# Fitting a nanobody to an ASCH domain protein

How can a binder grip a surface where oily side chains sit among charges and exposed backbone? Covering nonpolar groups is generally favorable, but polar groups stripped of water need new partners. That is the problem at this mostly helix-and-loop site on an ASCH domain-containing protein from Heyndrickxia ginsengihumi. Every structure and outcome here comes from computation, and none from experiment.

Target: MKVISIRQPWVTLIALGEKEYETRSWQVKYRGILGIHASKNIDHKAFRDNAVSTILAKYGIKKAEELPTGVILAVCKLKACLKVEYQNDDHAILQTNHLITGKEFAFGDFSVGRYVWQLANVQQLPEMIEAKGKLGLWEYKES

Starting nanobody: QVQLQESGGGLVQAGGSLRLSCAASGNISSNNYNGWYRQAPGKEREFVAAIFPGGSISYADSVKGRFTISRDNAKNTVYLQMNSLKPEDTAVYYCASGLLYYWGQGTQVTVSS

Modelled complex:
């Protein structure tokens, strides 16, 4: 299974359906089933962002320590990979005139030239799988 | 598949107590989020209490000091002890597992004045 590692709280926001677009500096041609791995590295600054903290509070999440790390916690479909062509202070426009605004814009780095991975059909695993994260798009082998 | 079943709801006088149980079928890792939420008629579902994968616990301000969440991993069961109940606590109570992906059917709690 193809897997990507994402830092908290972003990976939890994906698992909750609050974040559908993952931003990266690199593109991917792969489409299909994608495992979502919670990195052991935590984006501590993100927990101070008002849009993030407001949404996490709806779920009773107040601190980074409350969220899982070092696990595959969901699977989804990697539907598209779109280049960022324009950004200002409140929105971005991707290739094919796809618009990013609101909380999605707050949840990523939409600098021009970056890539947006559109995630669909996120399904949380009934049991989280302990796994060491790897850089980029990596392969998890069930044994 | 994970299936959750709540029990222990009912009618109780203000100031009374109830204990809700949430029994899970299937494999639930101790690393899962376990939580209680409630929904009153015409309102959005709101957070009540949670146990996080690392064992830390969070409560909504409106229930802090009155409600206690606990988990028995051996029985795959989550509990909510509700003390000093108020009419404002009247709602359908739902248990959740995973990061709010698995939900129970709900149990009605009615607190009469």
């Amino acid at each position: 299974m193809k897997v990507i590692s994402i830092r908290q709280p972003w990976v939890t926001l994906i698992a909750l359906g609050e974040k559908e677009y993952e931003t990266r500096s690199w593109q991917v041609k792969y489409r299909g089933i994608l495992g979502i791995h919670a990195s052991k590295n935590i984006d501590h600054k993100a927990f101070r962002d008002n849009a993030v903290s407001t949404i996490l509070a709806k779920y009773g999440i107040k601190k980074a320590e409350e969220l899982p790390t070092g696990v595959i916690l969901a699977v989804c479909k990697l539907k598209a990979c779109l280049k960022v062509e324009y950004q200002n202070d409140d929105h971005a426009i991707l290739q094919t005139n796809h618009l990013i605004t609101g909380k999605e814009f707050a949840f990523g780095d939409f600098s021009v030239g970056r890539y947006v991975w559109q995630l669909a059909n996120v399904q949380q695993l009934p049991e989280m799988i302990e796994a060491k994260g790897k850089l980029g798009l990596w392969e998890y082998k069930e044994s | 598949q994970v299936q959750l079943q709540e029990s222990g709801g009912g009618l109780v006088q203000a100031g009374g107590s109830l204990r809700l149980s949430c029994a899970a079928s299937g494999n639930i890792s101790s690393n899962n989020y376990n939580g209680w939420y409630r929904q009153a008629p015409g309102k959005e579902r709101e957070f009540v209490a949670a146990i996080f994968p690392g064992g830390s616990i969070s409560y909504a301000d409106s229930v802090k000091g009155r409600f206690t969440i606990s988990r028995d991993n051996a029985k795959n069961t989550v509990y909510l002890q509700m003390n000093s109940l108020k009419p404002e606590d009247t709602a359908v109570y739902y248990c959740a597992s995973g990061l709010l992906y698995y939900w129970g059917q709900g149990t009605q709690v009615t607190v009469s004045s």

Numbering runs sequentially along each chain, without an antibody scheme. Each mutant is made from and compared with the template, the best design so far.

1. What happens with G to Y at position 98 and L to N at position 99, both in CDR3? The mutant is predicted to bind worse. In the template, G98 only grazes target Q124, while L99 rests against it and hydrogen-bonds to it through the backbone. The mutant has no reliable pose, so crowding by tyrosine and loss of leucine's nonpolar surface are only possible explanations.

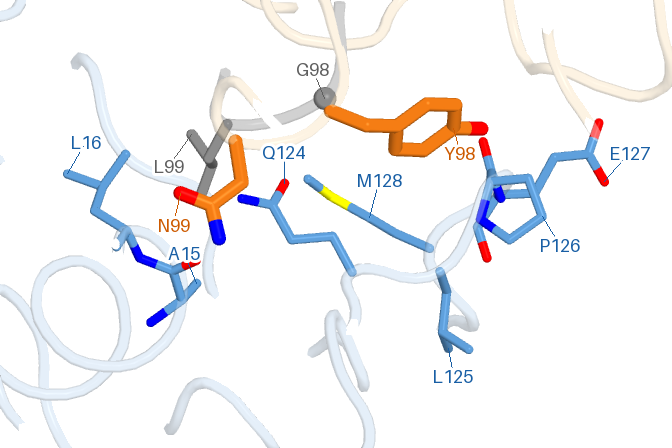
G to Y at position 98 and L to N at position 99 are overlaid on the template's pose near target Q124 and M128, with old side chains gray, new ones orange and target residues blue. In every panel, a dashed line is a polar contact in that particular model; the description keeps to bonds found in a majority of the models.

2. What about P to R at position 53 and S to N at position 58, in CDR2? This mutant is expected to be a far stronger binder and becomes the template. N58 keeps serine's hydrogen bond to the target G60 backbone, and also lies against target K62 and hydrogen-bonds to target E66. R53 gives up proline's contact with target P68 and finds no lasting partner. The longer reach of the amide plausibly explains the gain, although the substitutions are not tested separately.

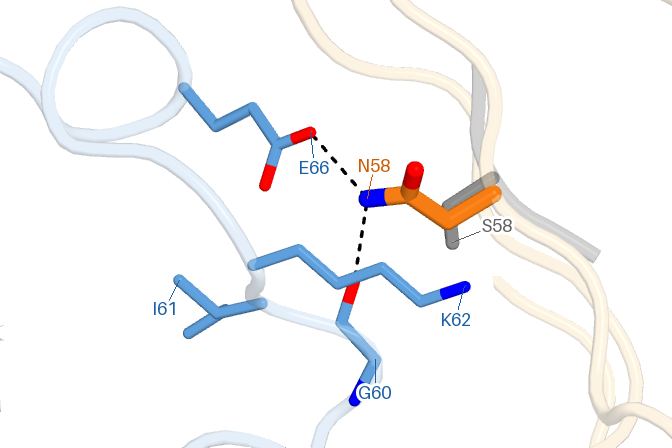
S to N at position 58 is shown with target G60, K62 and E66.

3. How does CDR2 take S to I at position 56 with N to K at position 58? The pair is strongly disfavored by the calculation. Template residues S56 and N58 both hydrogen-bond to target E66. No trustworthy pose emerges, but isoleucine's side chain cannot form such a bond, and lysine may be repelled by target K62.

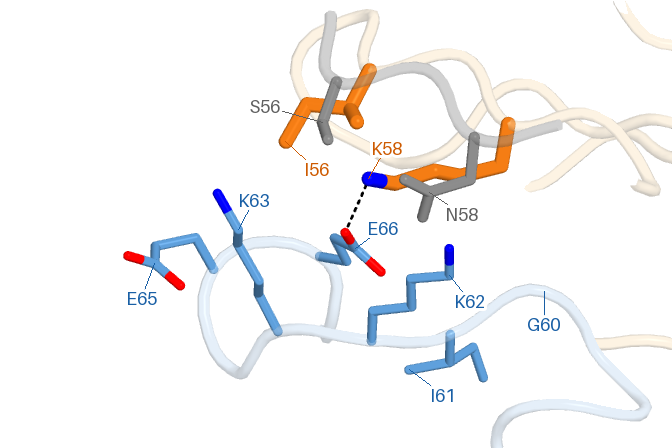
S to I at position 56 and N to K at position 58 appear near target K62 and E66.

4. And S to R at position 56, with N to K at position 58? This is a far poorer predicted binder, again with no dependable pose. Positive charges might seem suited to target E66, but these long side chains may fit badly where the short, neutral ones bonded to it, especially with target K62 nearby.

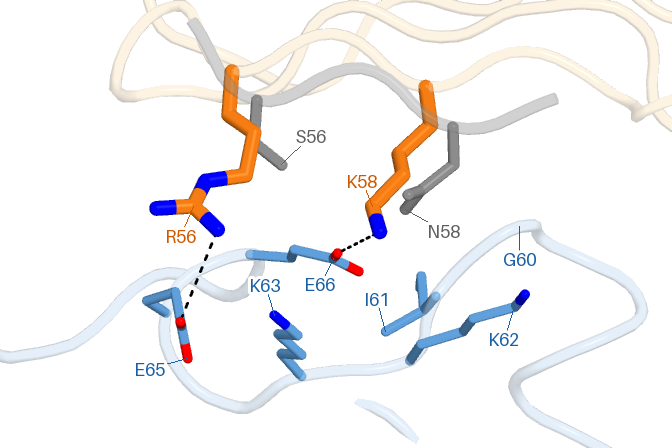
S to R at position 56 and N to K at position 58 appear near target K62 and E66.

5. What follows from F to T at position 52 in CDR2 and L to H at position 99 in CDR3? Together they are predicted to be very harmful. Template F52 lies against target I61 and E66, and the L99 backbone bonds to target Q124. The mutant cannot be placed with confidence, though small threonine probably covers less of the target than the ring does.

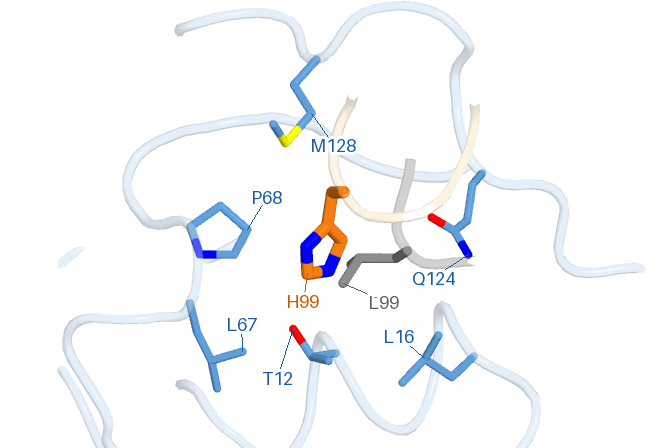
L to H at position 99 is drawn among target T12, P68, Q124 and M128.

6. How do N to Y at position 32 and Y to M at position 33 fare in CDR1? The mutant is predicted to bind better and is the new template. Y32 drops asparagine's bond to the target E66 backbone but still meets target P68 and M128, nonpolar partners that should suit a ring. M33 trades a bond to the target Y59 backbone for contact with target I61. Elsewhere, binder L99 reaches target M128, and the backbone of binder Y59 bonds to target K62.

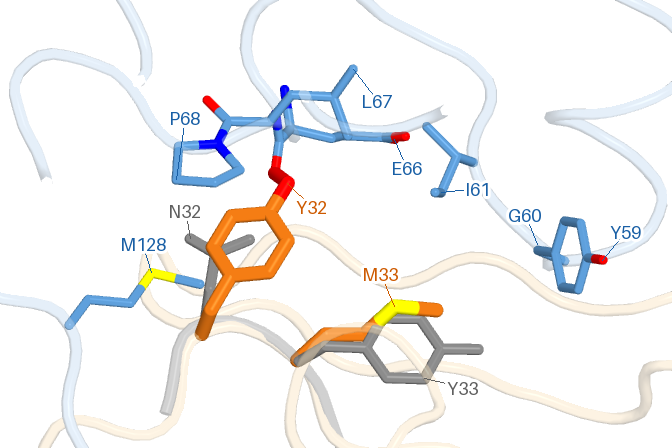
N to Y at position 32 and Y to M at position 33 are shown with target Y59, I61, P68 and M128.

7. What comes of Y to F at position 32 with N to T at position 58? The calculation disfavors them. F32 retains the contacts with target P68 and M128. T58 retains those with target G60 and K62 but lacks the hydrogen bond to target E66, making position 58 the likelier cause.

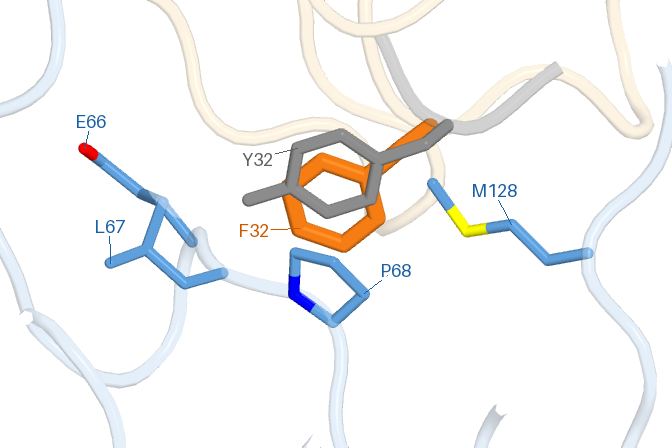
Y to F at position 32 is shown beside target P68 and M128.

8. What of F to W at position 52 in CDR2 and Y to G at position 101 in CDR3? The mutant is expected to be a weaker binder. W52 still meets target I61 and E66, while G101 replaces tyrosine's packing against target Q123 and Q124 with a backbone bond to Q124. Removing that ring may be costly, or the bulkier tryptophan may disturb its neighbors.

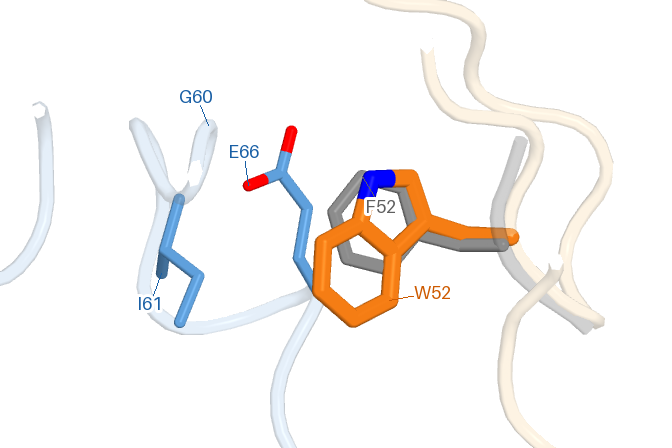
F to W at position 52 is shown beside target I61 and E66.

9. Where do S to P at position 56 and L to F at position 100 lead? They give a poorer predicted binder. P56 only brushes target E66, to which serine bonded. In CDR3, F100 keeps target L16 and Y59 and adds target I61, but binder M33 loses I61 and binder L99 loses target T12. The larger ring may simply displace other packing.

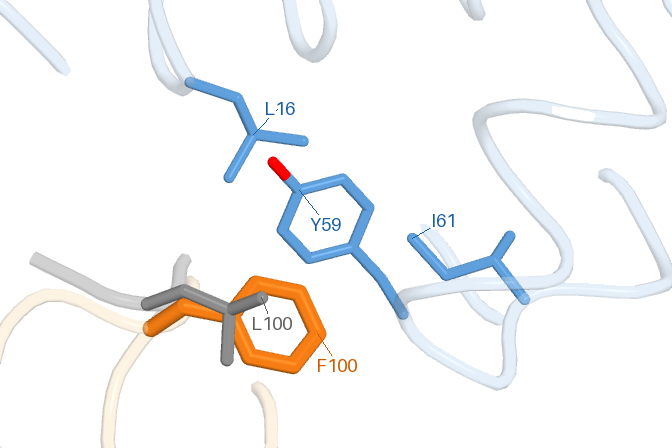
L to F at position 100 appears with target L16, Y59 and I61.

10. What does N to D at position 58 do alone? It is predicted to be very harmful. D58 still touches target K62, but the hydrogen bonds to target G60 and E66 disappear, and its negative charge sits near that of E66. Aspartate has nearly asparagine's shape but lacks its side-chain hydrogen-bond donor, suggesting that donation and charge matter here.

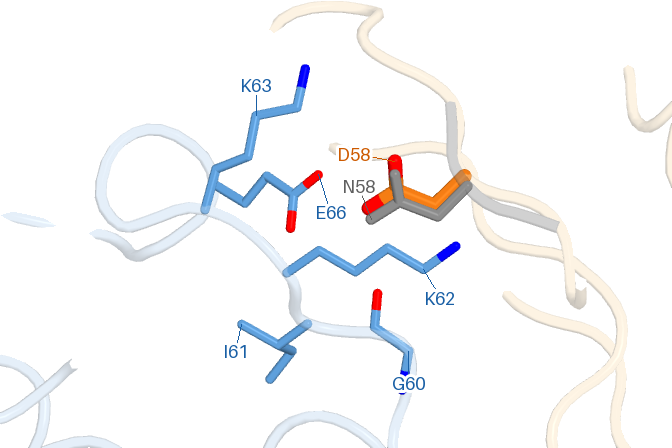
N to D at position 58 is drawn with target G60, K62 and E66.

11. How does CDR3 respond to L to E at position 99 and Y to F at position 101? The mutant is predicted to bind worse. E99 keeps the backbone bond to target Q124 and leans on that residue, abandoning target T12 and M128. F101 shifts from target Q123 and Q124 to target L16. A charge may be ill suited to leucine's niche, though either substitution could be responsible.

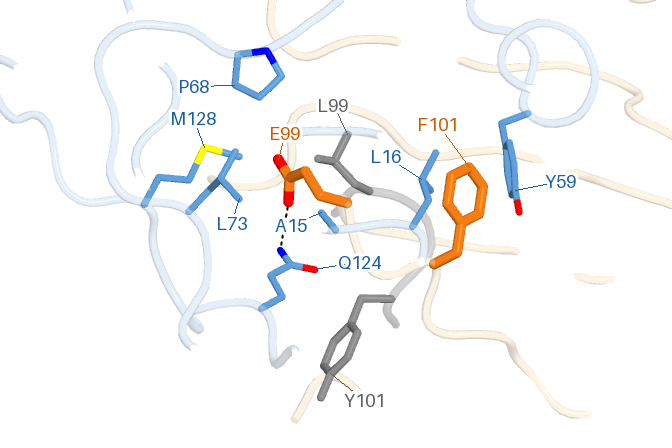
L to E at position 99 and Y to F at position 101 appear with target L16, Q124 and M128.

12. Does Y to R at position 102 in CDR3 matter? It is predicted to be harmless but no improvement, so the template stays. Arginine rests on target P126 as tyrosine does, suggesting that a ring is unnecessary. Binder S30 gains a bond to target E127, while binder M33 loses target I61.

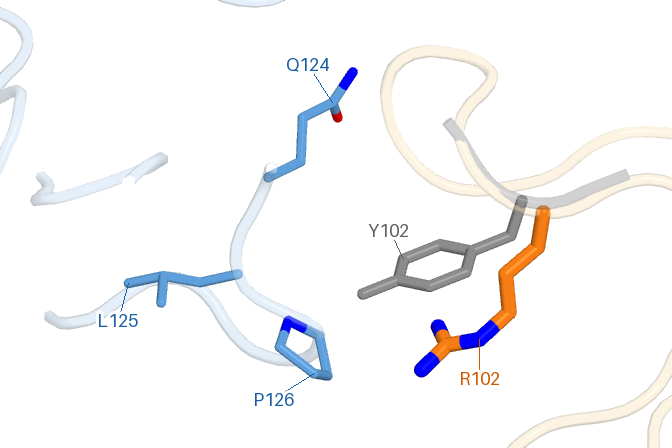
Y to R at position 102 is shown beside target P126.

13. What results from M to V at position 33 and F to D at position 52? The mutant is expected to be a far weaker binder. Both template residues touch target I61, and F52 also meets target E66. There is no reliable new pose, but aspartate would remove nonpolar cover and could repel E66.

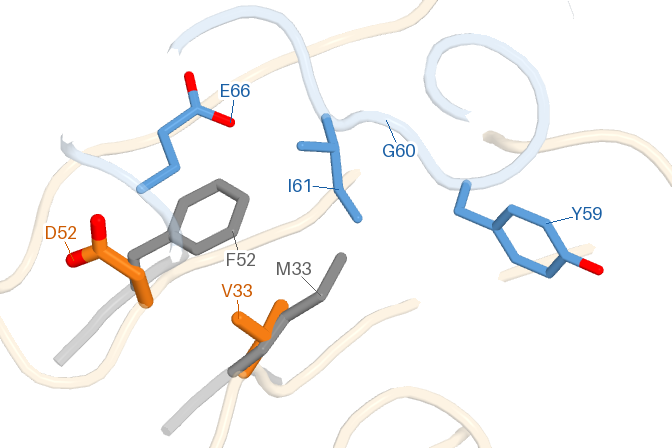
M to V at position 33 and F to D at position 52 are drawn near target I61 and E66.

14. How about Y to W at position 101? Predicted binding is about the same, and the template is kept. Tryptophan lies against target Q123 and Q124 just as tyrosine does, so either ring seems to serve. Binder S56 loses its bond to target E66 with no evident cost.

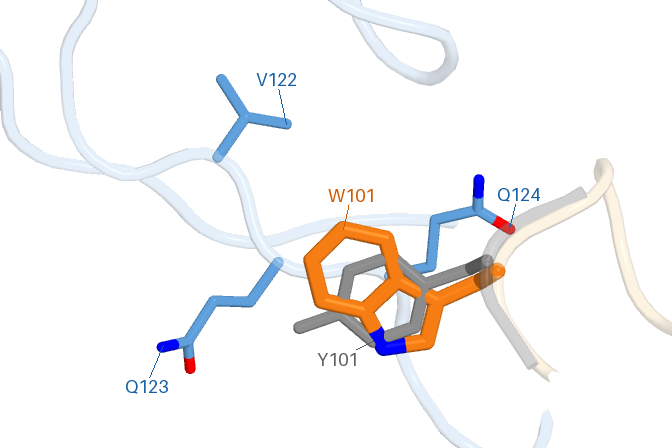
Y to W at position 101 appears beside target Q123 and Q124.

15. What is the effect of L to P at position 100? It is favored by the calculation and carried forward. P100 lets go of target L16, keeps target Y59 and gains a backbone hydrogen bond to target Q124. Proline's rigidity may hold CDR3 in a shape suited to that bond. The gain comes even though binder M33, S56 and L99 lose contact with target I61, E66 and T12, respectively.

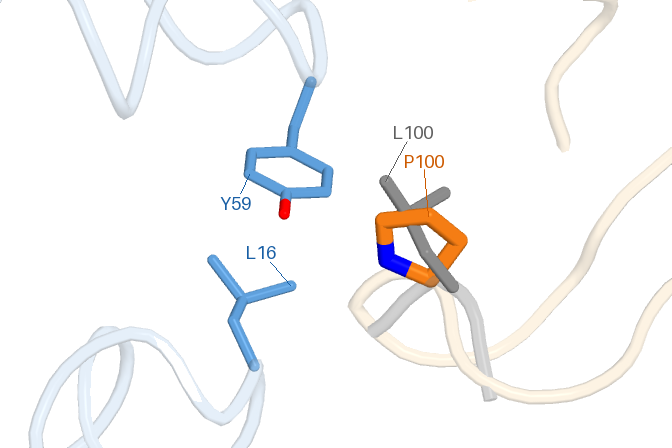
L to P at position 100 is shown with target L16 and Y59.

The best design overall carries Y32, M33, R53, N58 and P100. It has a confidently modelled interface and is predicted to bind far better than the starting nanobody.

Final nanobody: QVQLQESGGGLVQAGGSLRLSCAASGNISSNYMNGWYRQAPGKEREFVAAIFRGGSINYADSVKGRFTISRDNAKNTVYLQMNSLKPEDTAVYYCASGLPYYWGQGTQVTVSS

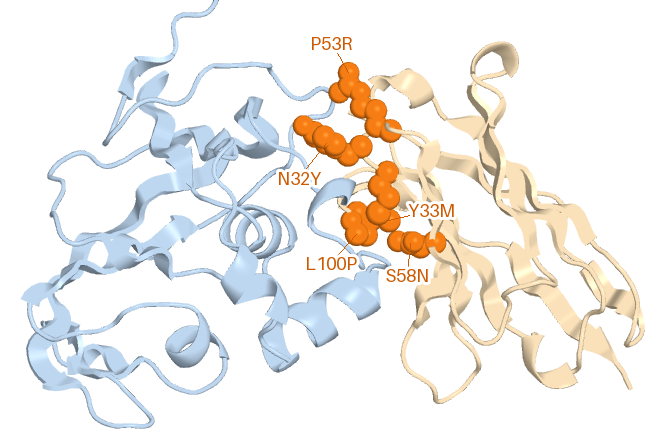
The whole final complex shows the target in pale blue and the binder in pale orange, with side chains that differ from the start as orange spheres.

What does this target want from a binder? Most clearly, the predictions favor a neutral amide at binder position 58, bonding to target G60 and E66. They also favor aromatic rings at position 32 against target P68 and M128, at 52 against target I61 and E66, and at 101, where tyrosine or tryptophan covers target Q123 and Q124. In CDR3, they favor nonpolar L99 and rigid P100, whose backbones bond to target Q124. Binder framework residues Y37 and F47, never varied, meet target Y59, while position 102 tolerates either tyrosine or arginine.

The calculation argues against aspartate at binder position 58. With less certainty, because the substitutions come in pairs, it also disfavors lysine or threonine there, small polar residues at 52, and polar or charged residues at 99.